# Designing a minibinder against a DUF5640 protein

The target is a DUF5640 domain-containing protein from Muribaculaceae.

Target sequence: MTKTKTFLLSLVMAFLAVGLSSCDDVEYDPADAPFLGSWIQDSGATGFTFFSNGSGYYTNYYDGDVVEFTWDYDDWYLNIYFIEDEWNYQWDFTPDMELELYDTFTSQTIYFYPI

Starting binder sequence: SPTPEQPALLKESKRKLRKARRAQVAISNYKMLIRILEYLLGQGPDEEVERILRYAQRLLKEAEEQFEKDQAEWLKAFAAKEAAQ

Modelled complex:
Amino acid sequence: MTKTKTFLLSLVMAFLAVGLSSCDDVEYDPADAPFLGSWIQDSGATGFTFFSNGSGYYTNYYDGDVVEFTWDYDDWYLNIYFIEDEWNYQWDFTPDMELELYDTFTSQTIYFYPI
Amino acid sequence: SPTPEQPALLKESKRKLRKARRAQVAISNYKMLIRILEYLLGQGPDEEVERILRYAQRLLKEAEEQFEKDQAEWLKAFAAKEAAQ
Repeated sequence: MTKTKTFLLSLVMAFLAVGLSSCDDVEYDPADAPFLGSWIQDSGATGFTFFSNGSGYYTNYYDGDVVEFTWDYDDWYLNIYFIEDEWNYQWDFTPDMELELYDTFTSQTIYFYPI
Repeated sequence: SPTPEQPALLKESKRKLRKARRAQVAISNYKMLIRILEYLLGQGPDEEVERILRYAQRLLKEAEEQFEKDQAEWLKAFAAKEAAQ
């Protein structure tokens, strides 16, 4: 009991300390990306998860397929790297804080909600 | 037709968005920590846990206030970007 409380408290304190840490001035650090977290397409068909370490996964909810990727970004583009493929989007957010991805190859815009 | 101002306006809009998203993520994180601390208090009274909970609640309130400010600034920059297109 006491060991479990001590462990959970130390976890909470470590987590709180992250919010007080000074970050290096790294341009386009994955940990600072606005689209971190998990997102589901407005249709419900697919989803993205972006981790702060520059990795993530793409989910096809129709068949349950999950494909891992790495990514980078700048002010304009989000680039997603699969083993044998690369997806490139222009990214933005709607006023309702939804993720907007424009595929310049297909000229399609896809909207994602946070989950 | 695009003007020289459009790339700068987009960059400013995304800088403001980044600040708003940082605050939004902090809100989510503090809410999760508060749920853990409330679970621990459900196990029995503990003055140290109560002190930490009050601190996390203060941080959450500060993050919520910061988010409102940052979101308002982002929406203004977003509108300026849209008006220039």

All structures and outcomes here are computed rather than measured: each effect comes from assessing the interface of a predicted complex.

## Trial 1: Q43->D

Problem: The starting design is the first parent, meaning the best design so far. What does Q43->D, on helix 1, do to it?

Solution: Predicted binding is about the same, so the parent stays. Q43 has no steady target contact, while D43 forms a salt bridge with target K5. Binder D46 loses its own bridge to that lysine, so one charge pair may simply replace another.

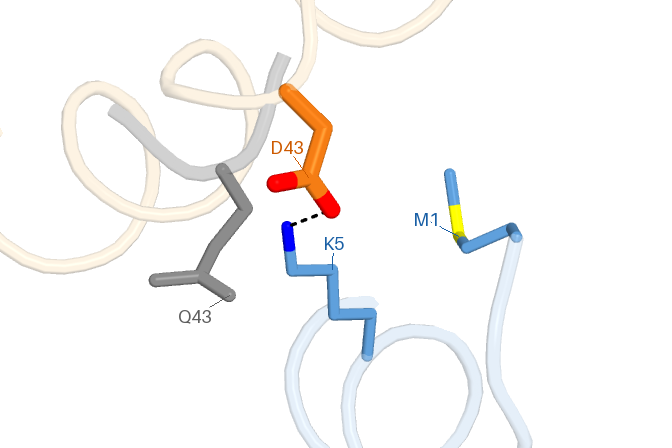
Q43->D near target M1 and K5, with the old side chain gray, the new one orange and target residues blue. Here and below, any dashes link polar atoms that lie close in one sampled model; the description keeps to bonds found in a majority of the models.

## Trial 2: E5->K + S13->L

Problem: How does helix 1 respond to E5->K + S13->L, a charge reversal and an added hydrophobic side chain?

Solution: The pair is predicted to impair binding and is dropped. The variant cannot be placed reliably on the target. Neither original residue makes a steady contact, so the contacts leave this result unexplained.

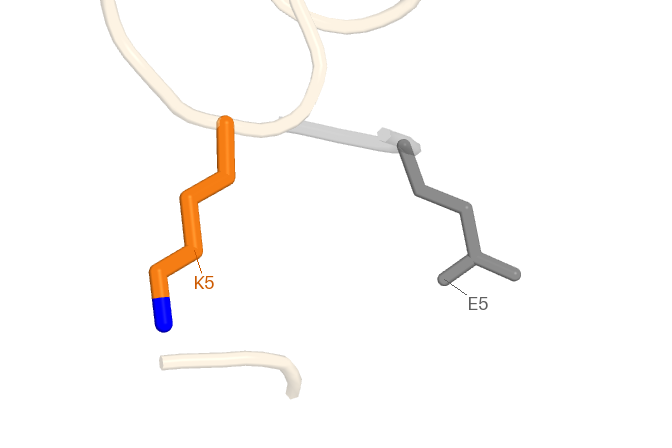
E5->K, with the variant overlaid on the parent's pose and no target residue close enough to draw.

## Trial 3: F78->V

Problem: What happens when F78->V replaces an aromatic ring on helix 2 with a small branched side chain?

Solution: Predicted binding hardly moves, and F78 stays. Valine gives up the ring's contact with target P95. Meanwhile, binder F67 reaches target M97 and binder Q71 hydrogen-bonds to the target backbone at P95, which may compensate.

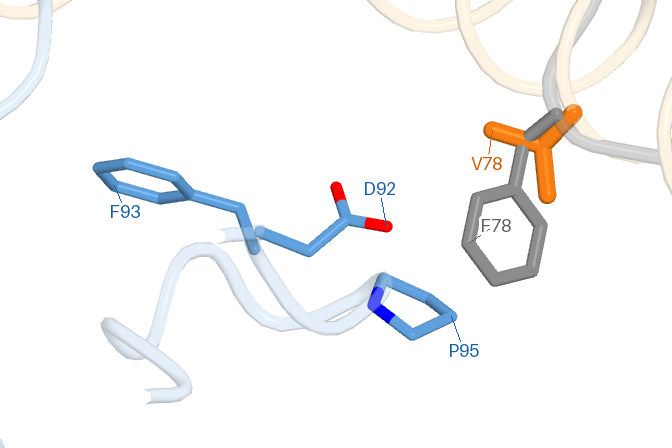
F78->V beside target D92, F93 and P95.

## Trial 4: Q71->Y

Problem: Q71->Y exchanges an amide on helix 2 for a ring bearing a hydroxyl. What is the effect?

Solution: This change is predicted to improve binding, and the variant becomes the parent. Q71 only grazes target P95 and M97, whereas Y71 hydrogen-bonds to the P95 backbone and rests against M97. Tyrosine plausibly suits a spot where a polar backbone group lies beside a hydrophobic side chain, since it can serve both.

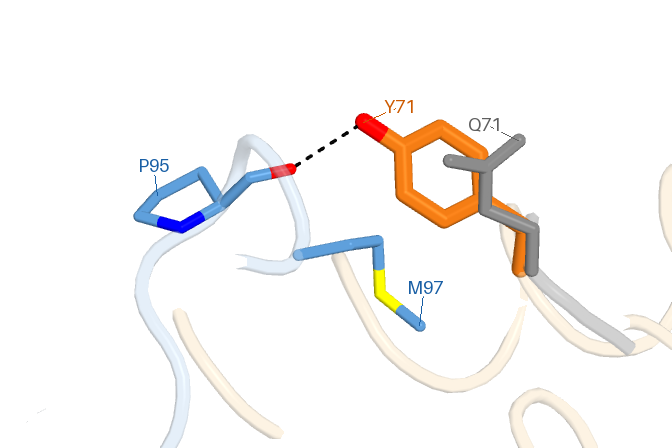
Q71->Y with target P95 and M97.

## Trial 5: R21->I + R22->M + L40->R

Problem: What follows when R21->I + R22->M + L40->R redistributes positive charge along helix 1?

Solution: The set is predicted to impair binding, so the parent stands. Binder R21 hydrogen-bonds to the target backbone at P34 and L36 and lies against P34, W39, F93 and M97. Isoleucine keeps only the packing with P34 and M97. M22 loses the salt bridge to target D32, and R40 loses leucine's contacts with target K5, L8 and L9. The reduced network at position 21 is a likely contributor, though no change is isolated.

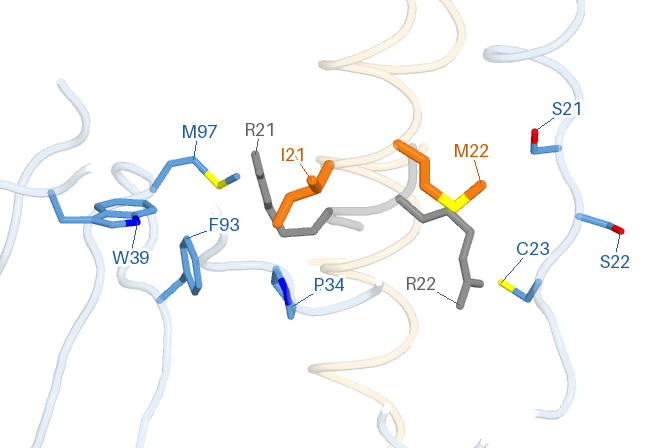
R21->I + R22->M among target residues including S22, P34, W39, F93 and M97.

## Trial 6: L40->M

Problem: Does L40->M, a more flexible hydrophobic side chain on helix 1, make a difference?

Solution: Little changes in predicted binding, and L40 is retained. Methionine covers the same target residues, K5, L8 and L9, and a backbone hydrogen bond to K5 appears. The two side chains seem to do much the same job.

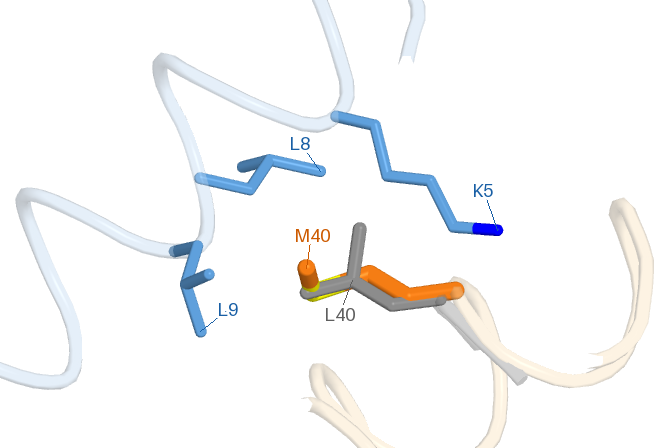
L40->M against target K5, L8 and L9.

## Trial 7: P7->V

Problem: How does the binder fare with P7->V near the start of helix 1?

Solution: Valine is predicted to improve binding and is carried forward. Proline only brushes target W76, while valine packs against it. Fuller contact with that broad ring may explain the gain, and removing a proline could also make the helix more regular.

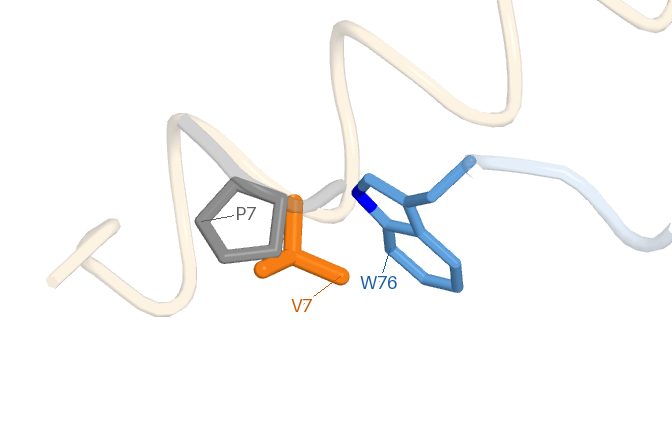
P7->V next to target W76.

## Trial 8: L37->A + V49->Q + Y55->R

Problem: L37->A + V49->Q + Y55->R trims a leucine on helix 1 and makes two helix 2 positions more polar. What results?

Solution: Together they are predicted to improve binding, and all three enter the parent. The old side chains touch target V12, L9 and L16, respectively, and none of their replacements has a steady contact. Binder K11 regains a salt bridge with target D75, but other bridges disappear, so the contacts offer no clear explanation. These contacts with the target's N-terminal stretch appear dispensable.

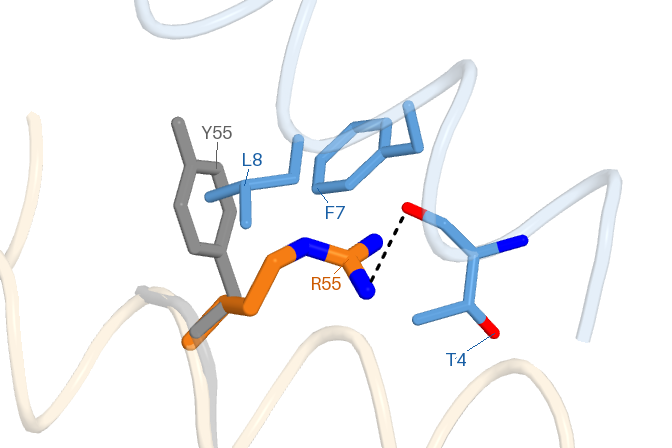
Y55->R, with the old binder overlaid on the new pose, and target T4, F7 and L8.

## Trial 9: R22->L + W74->V

Problem: What comes of R22->L + W74->V, which puts an aliphatic side chain on each helix?

Solution: The pair is predicted to impair binding severely and is discarded. In the parent, R22 only skims target S22 and D32, while W74 lies across target F93, P95 and M97. The variant has no dependable modelled position. Losing the large ring is the likelier cause, but this trial cannot separate the two changes.

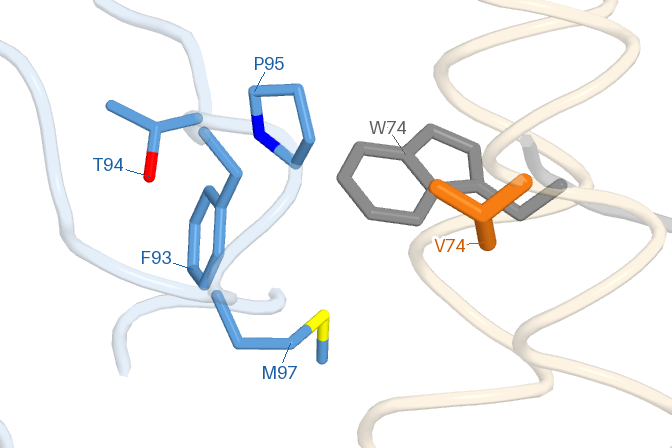
W74->V, with the variant overlaid on the parent's pose, near target F93, T94, P95 and M97.

## Trial 10: E48->S + L75->S + F78->A

Problem: How do three shorter side chains on helix 2, E48->S + L75->S + F78->A, affect the design?

Solution: They are predicted to impair binding and are not kept. Position 48 has no steady contact either way, but positions 75 and 78 both let go of target P95, and the binder shifts. Since losing the F78 contact was tolerated earlier, removing two hydrophobic neighbours of this proline at once may be the trouble.

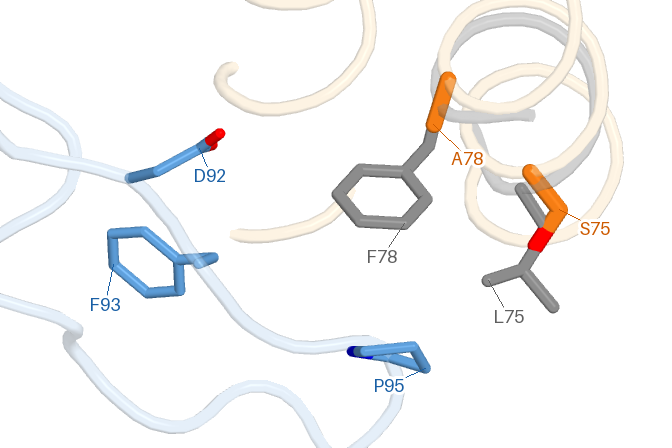
L75->S + F78->A near target D92, F93 and P95.

## Trial 11: Y71->F + F78->M + K81->E

Problem: On helix 2, Y71->F + F78->M + K81->E removes a hydroxyl, replaces a ring and reverses a charge. What is the outcome?

Solution: This combination is predicted to impair binding greatly, leaving the parent in place. F71 still touches target M97 but loses the hydrogen bond to the P95 backbone, while M78 preserves packing with P95. E81 gives up the salt bridge to target D92, although binder K14 gains one. Either lost polar interaction could be responsible, or both.

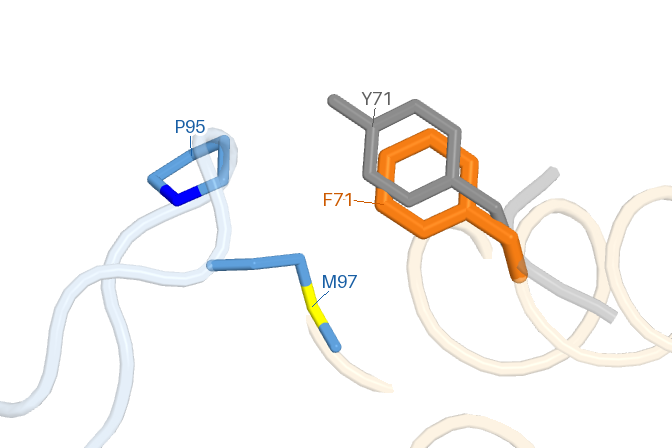
Y71->F beside target P95 and M97.

## Trial 12: R55->Y

Problem: What if R55->Y returns this helix 2 position to its starting residue?

Solution: Binding is predicted to stay level, so R55 remains. Unlike arginine, tyrosine packs against target L16, and binder L33 and L40 pick up target F15 and L8. Once again, contact with the target's N-terminal stretch seems to count for little.

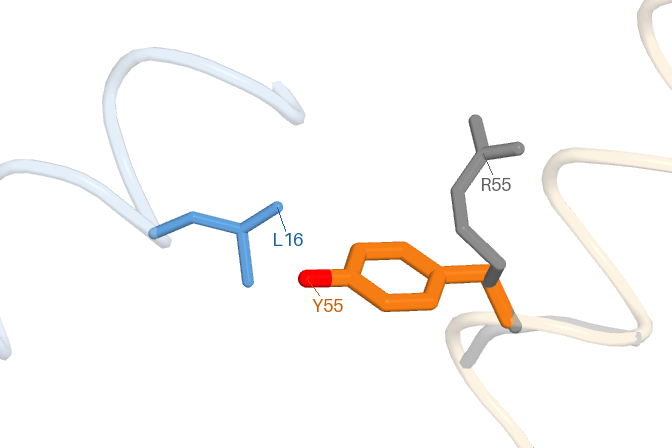
R55->Y near target L16, with the old binder overlaid on the new pose.

## Trial 13: Q24->Y + R55->W

Problem: What does adding an aromatic ring to each helix with Q24->Y + R55->W do?

Solution: It is predicted to impair binding, and the parent is unchanged. Q24 lightly touches target M97, and neither new ring finds a steady partner. Binder R18 trades its contacts with target D32 for a salt bridge to D75, and binder R21 loses its hydrogen bond to the target's L36 backbone. The cost may therefore be indirect.

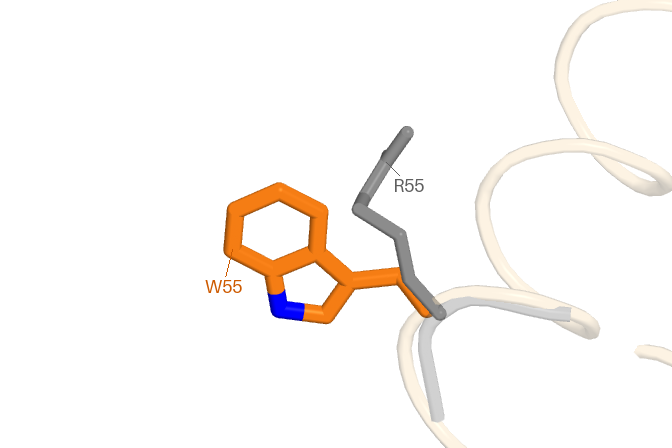
R55->W, with the old binder overlaid on the new pose and no target residue near enough to draw.

## Trial 14: V7->E + R55->Y + F78->Y

Problem: How does V7->E + R55->Y + F78->Y, an acid on helix 1 and two tyrosines on helix 2, compare with the parent?

Solution: The two are about even in predicted binding, so the parent stays. E7 still packs against target W76, Y78 still meets target P95, and position 55 has no steady contact before or after. Reaching W76 may matter more than being strictly hydrophobic, since glutamate can also pack through its methylene groups.

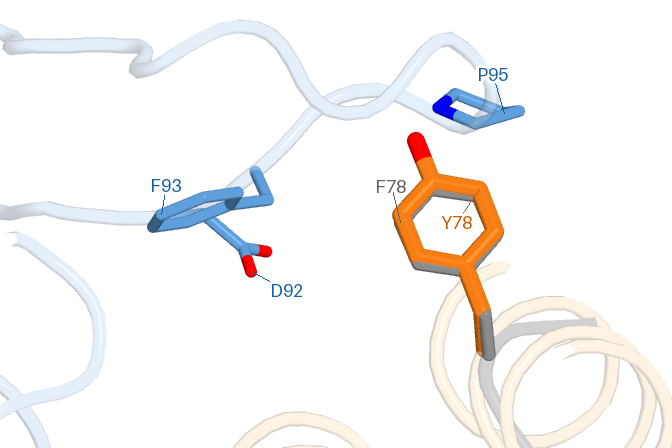
F78->Y with target D92, F93 and P95.

## Trial 15: E48->Q

Problem: Does it matter if E48->Q removes a negative charge early in helix 2?

Solution: The change is predicted to be roughly neutral and is not adopted. Neither side chain has a lasting contact with the target, which fits a position outside the working interface.

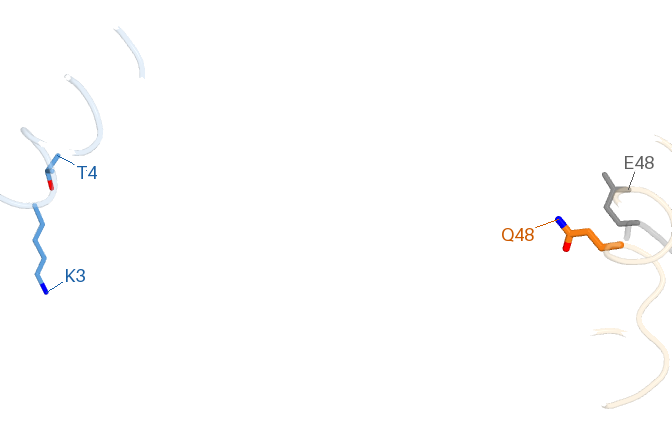
E48->Q with target K3 and T4.

## Trial 16: V25->I + K81->R

Problem: What is the effect of V25->I + K81->R, one conservative change on each helix?

Solution: The pair is predicted to improve binding and gives the new parent. Isoleucine, one carbon larger, reaches target L36 where valine had no steady contact, and R81 keeps the salt bridge to target D92. Binder K11 and A20 gain packing with target W76 and M97, respectively, and binder W74 adds a hydrogen bond to the target's P95 backbone. This suggests a closer overall fit, though neither change can be credited alone.

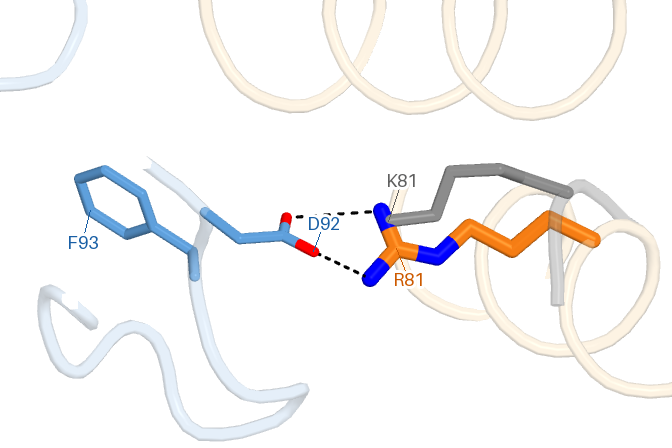
K81->R beside target D92 and F93.

## Trial 17: W74->V

Problem: What does W74->V on helix 2 do by itself?

Solution: It is predicted to impair binding sharply, so W74 stays. Valine loses the packing with target F93, P95 and M97 and the hydrogen bond to the P95 backbone. Binder L17 and L75 lose contacts too, and new packing by binder F78 does not make up the difference. Tryptophan probably suits this patch because it combines a wide hydrophobic face with a hydrogen bond donor.

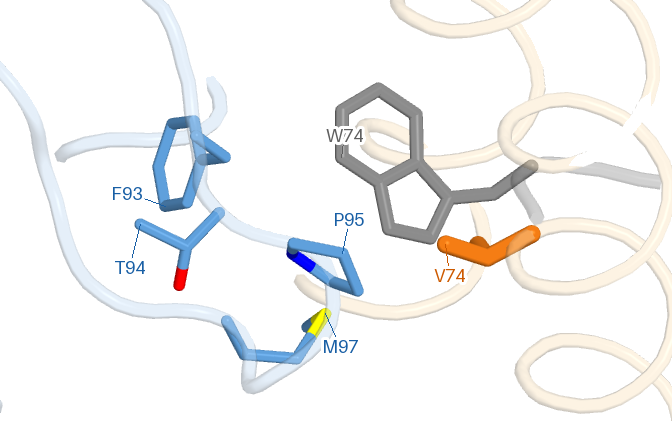
W74->V facing target F93, T94, P95 and M97.

## Trial 18: R21->M + W74->T

Problem: How does the design respond to R21->M + W74->T, an uncharged side chain on helix 1 and a small polar one on helix 2?

Solution: These changes are predicted to impair binding heavily and are set aside. No reliable bound arrangement emerges. In the parent, R21 and W74 both touch target F93 and M97, and both hydrogen-bond to the target backbone. Losing tryptophan may be enough to explain the result, so the share due to R21 is uncertain.

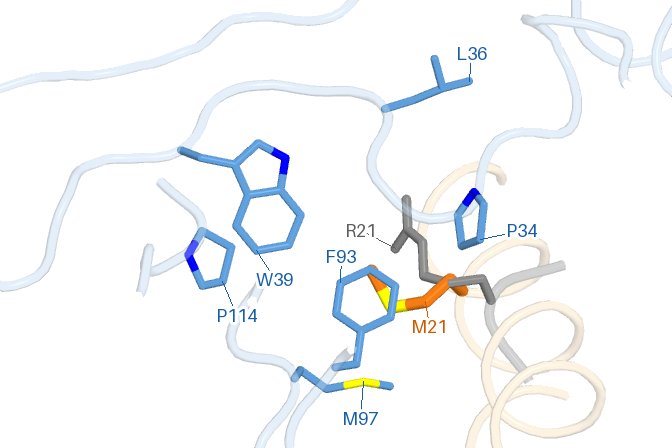
R21->M with target residues including P34, L36, W39, F93 and M97.

## Trial 19: R18->Q

Problem: What happens when R18->Q swaps a positive charge on helix 1 for a neutral amide?

Solution: Predicted binding is essentially unchanged, and R18 is kept. Glutamine maintains the packing with target D32 and adds a hydrogen bond to its backbone. R18 forms no salt bridge in this parent, which may be why its charge is not missed.

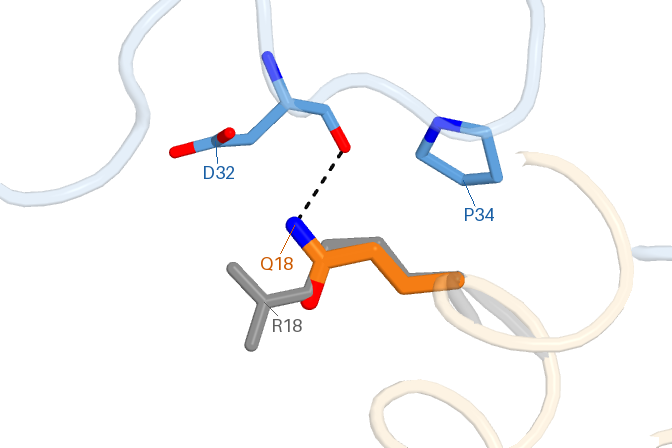
R18->Q near target D32 and P34.

## The resulting design

The best design comes from trial 16 and carries P7->V + V25->I + L37->A + V49->Q + Y55->R + Q71->Y + K81->R. It is predicted to bind far better than the start, with a confidently modelled interface.

Final binder sequence: SPTPEQVALLKESKRKLRKARRAQIAISNYKMLIRIAEYLLGQGPDEEQERILRRAQRLLKEAEEQFEKDYAEWLKAFAAREAAQ

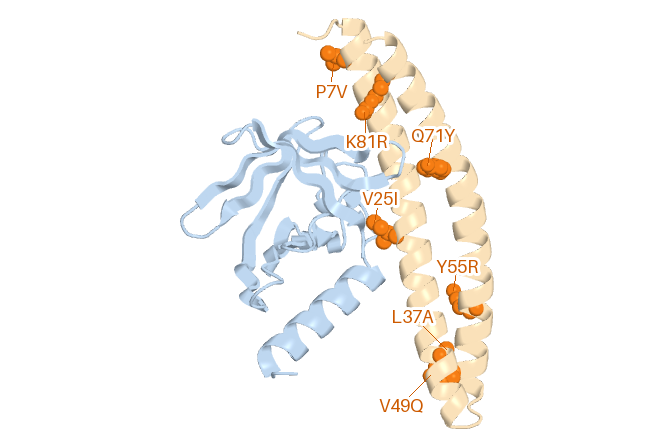
The whole final complex, with the target pale blue, the binder pale orange and side chains that differ from the start as orange spheres.

## What this target wants from a binder

The predictions favor a binder that covers target F93, P95 and M97 with large side chains that also hydrogen-bond to the backbone. Single changes support tryptophan at binder position 74 and tyrosine at 71. Binder L17 and R21 connect this patch to target P34, with arginine supplying backbone hydrogen bonds. Both variants lacking R21 fare worse, though each carries other changes.

Around that core, the favored designs have a side chain at position 7 that reaches target W76, and hydrophobic cover for target P95 from positions 75 and 78, of which 78 tolerates substitution. The best also has isoleucine at 25 against target L36 and a positive residue at 81 facing target D92, although neither is tested alone. Binder K14 holds the target backbone at D75 and W91, but is never varied.

The predictions argue most strongly against shrinking W74. With less certainty, they discourage making position 21 hydrophobic, trimming 75 and 78 together, or removing the Y71 hydroxyl while making 81 acidic. Neutralizing position 18 or 48 has little effect, and extra contact with the target's N-terminal stretch brings no clear predicted gain.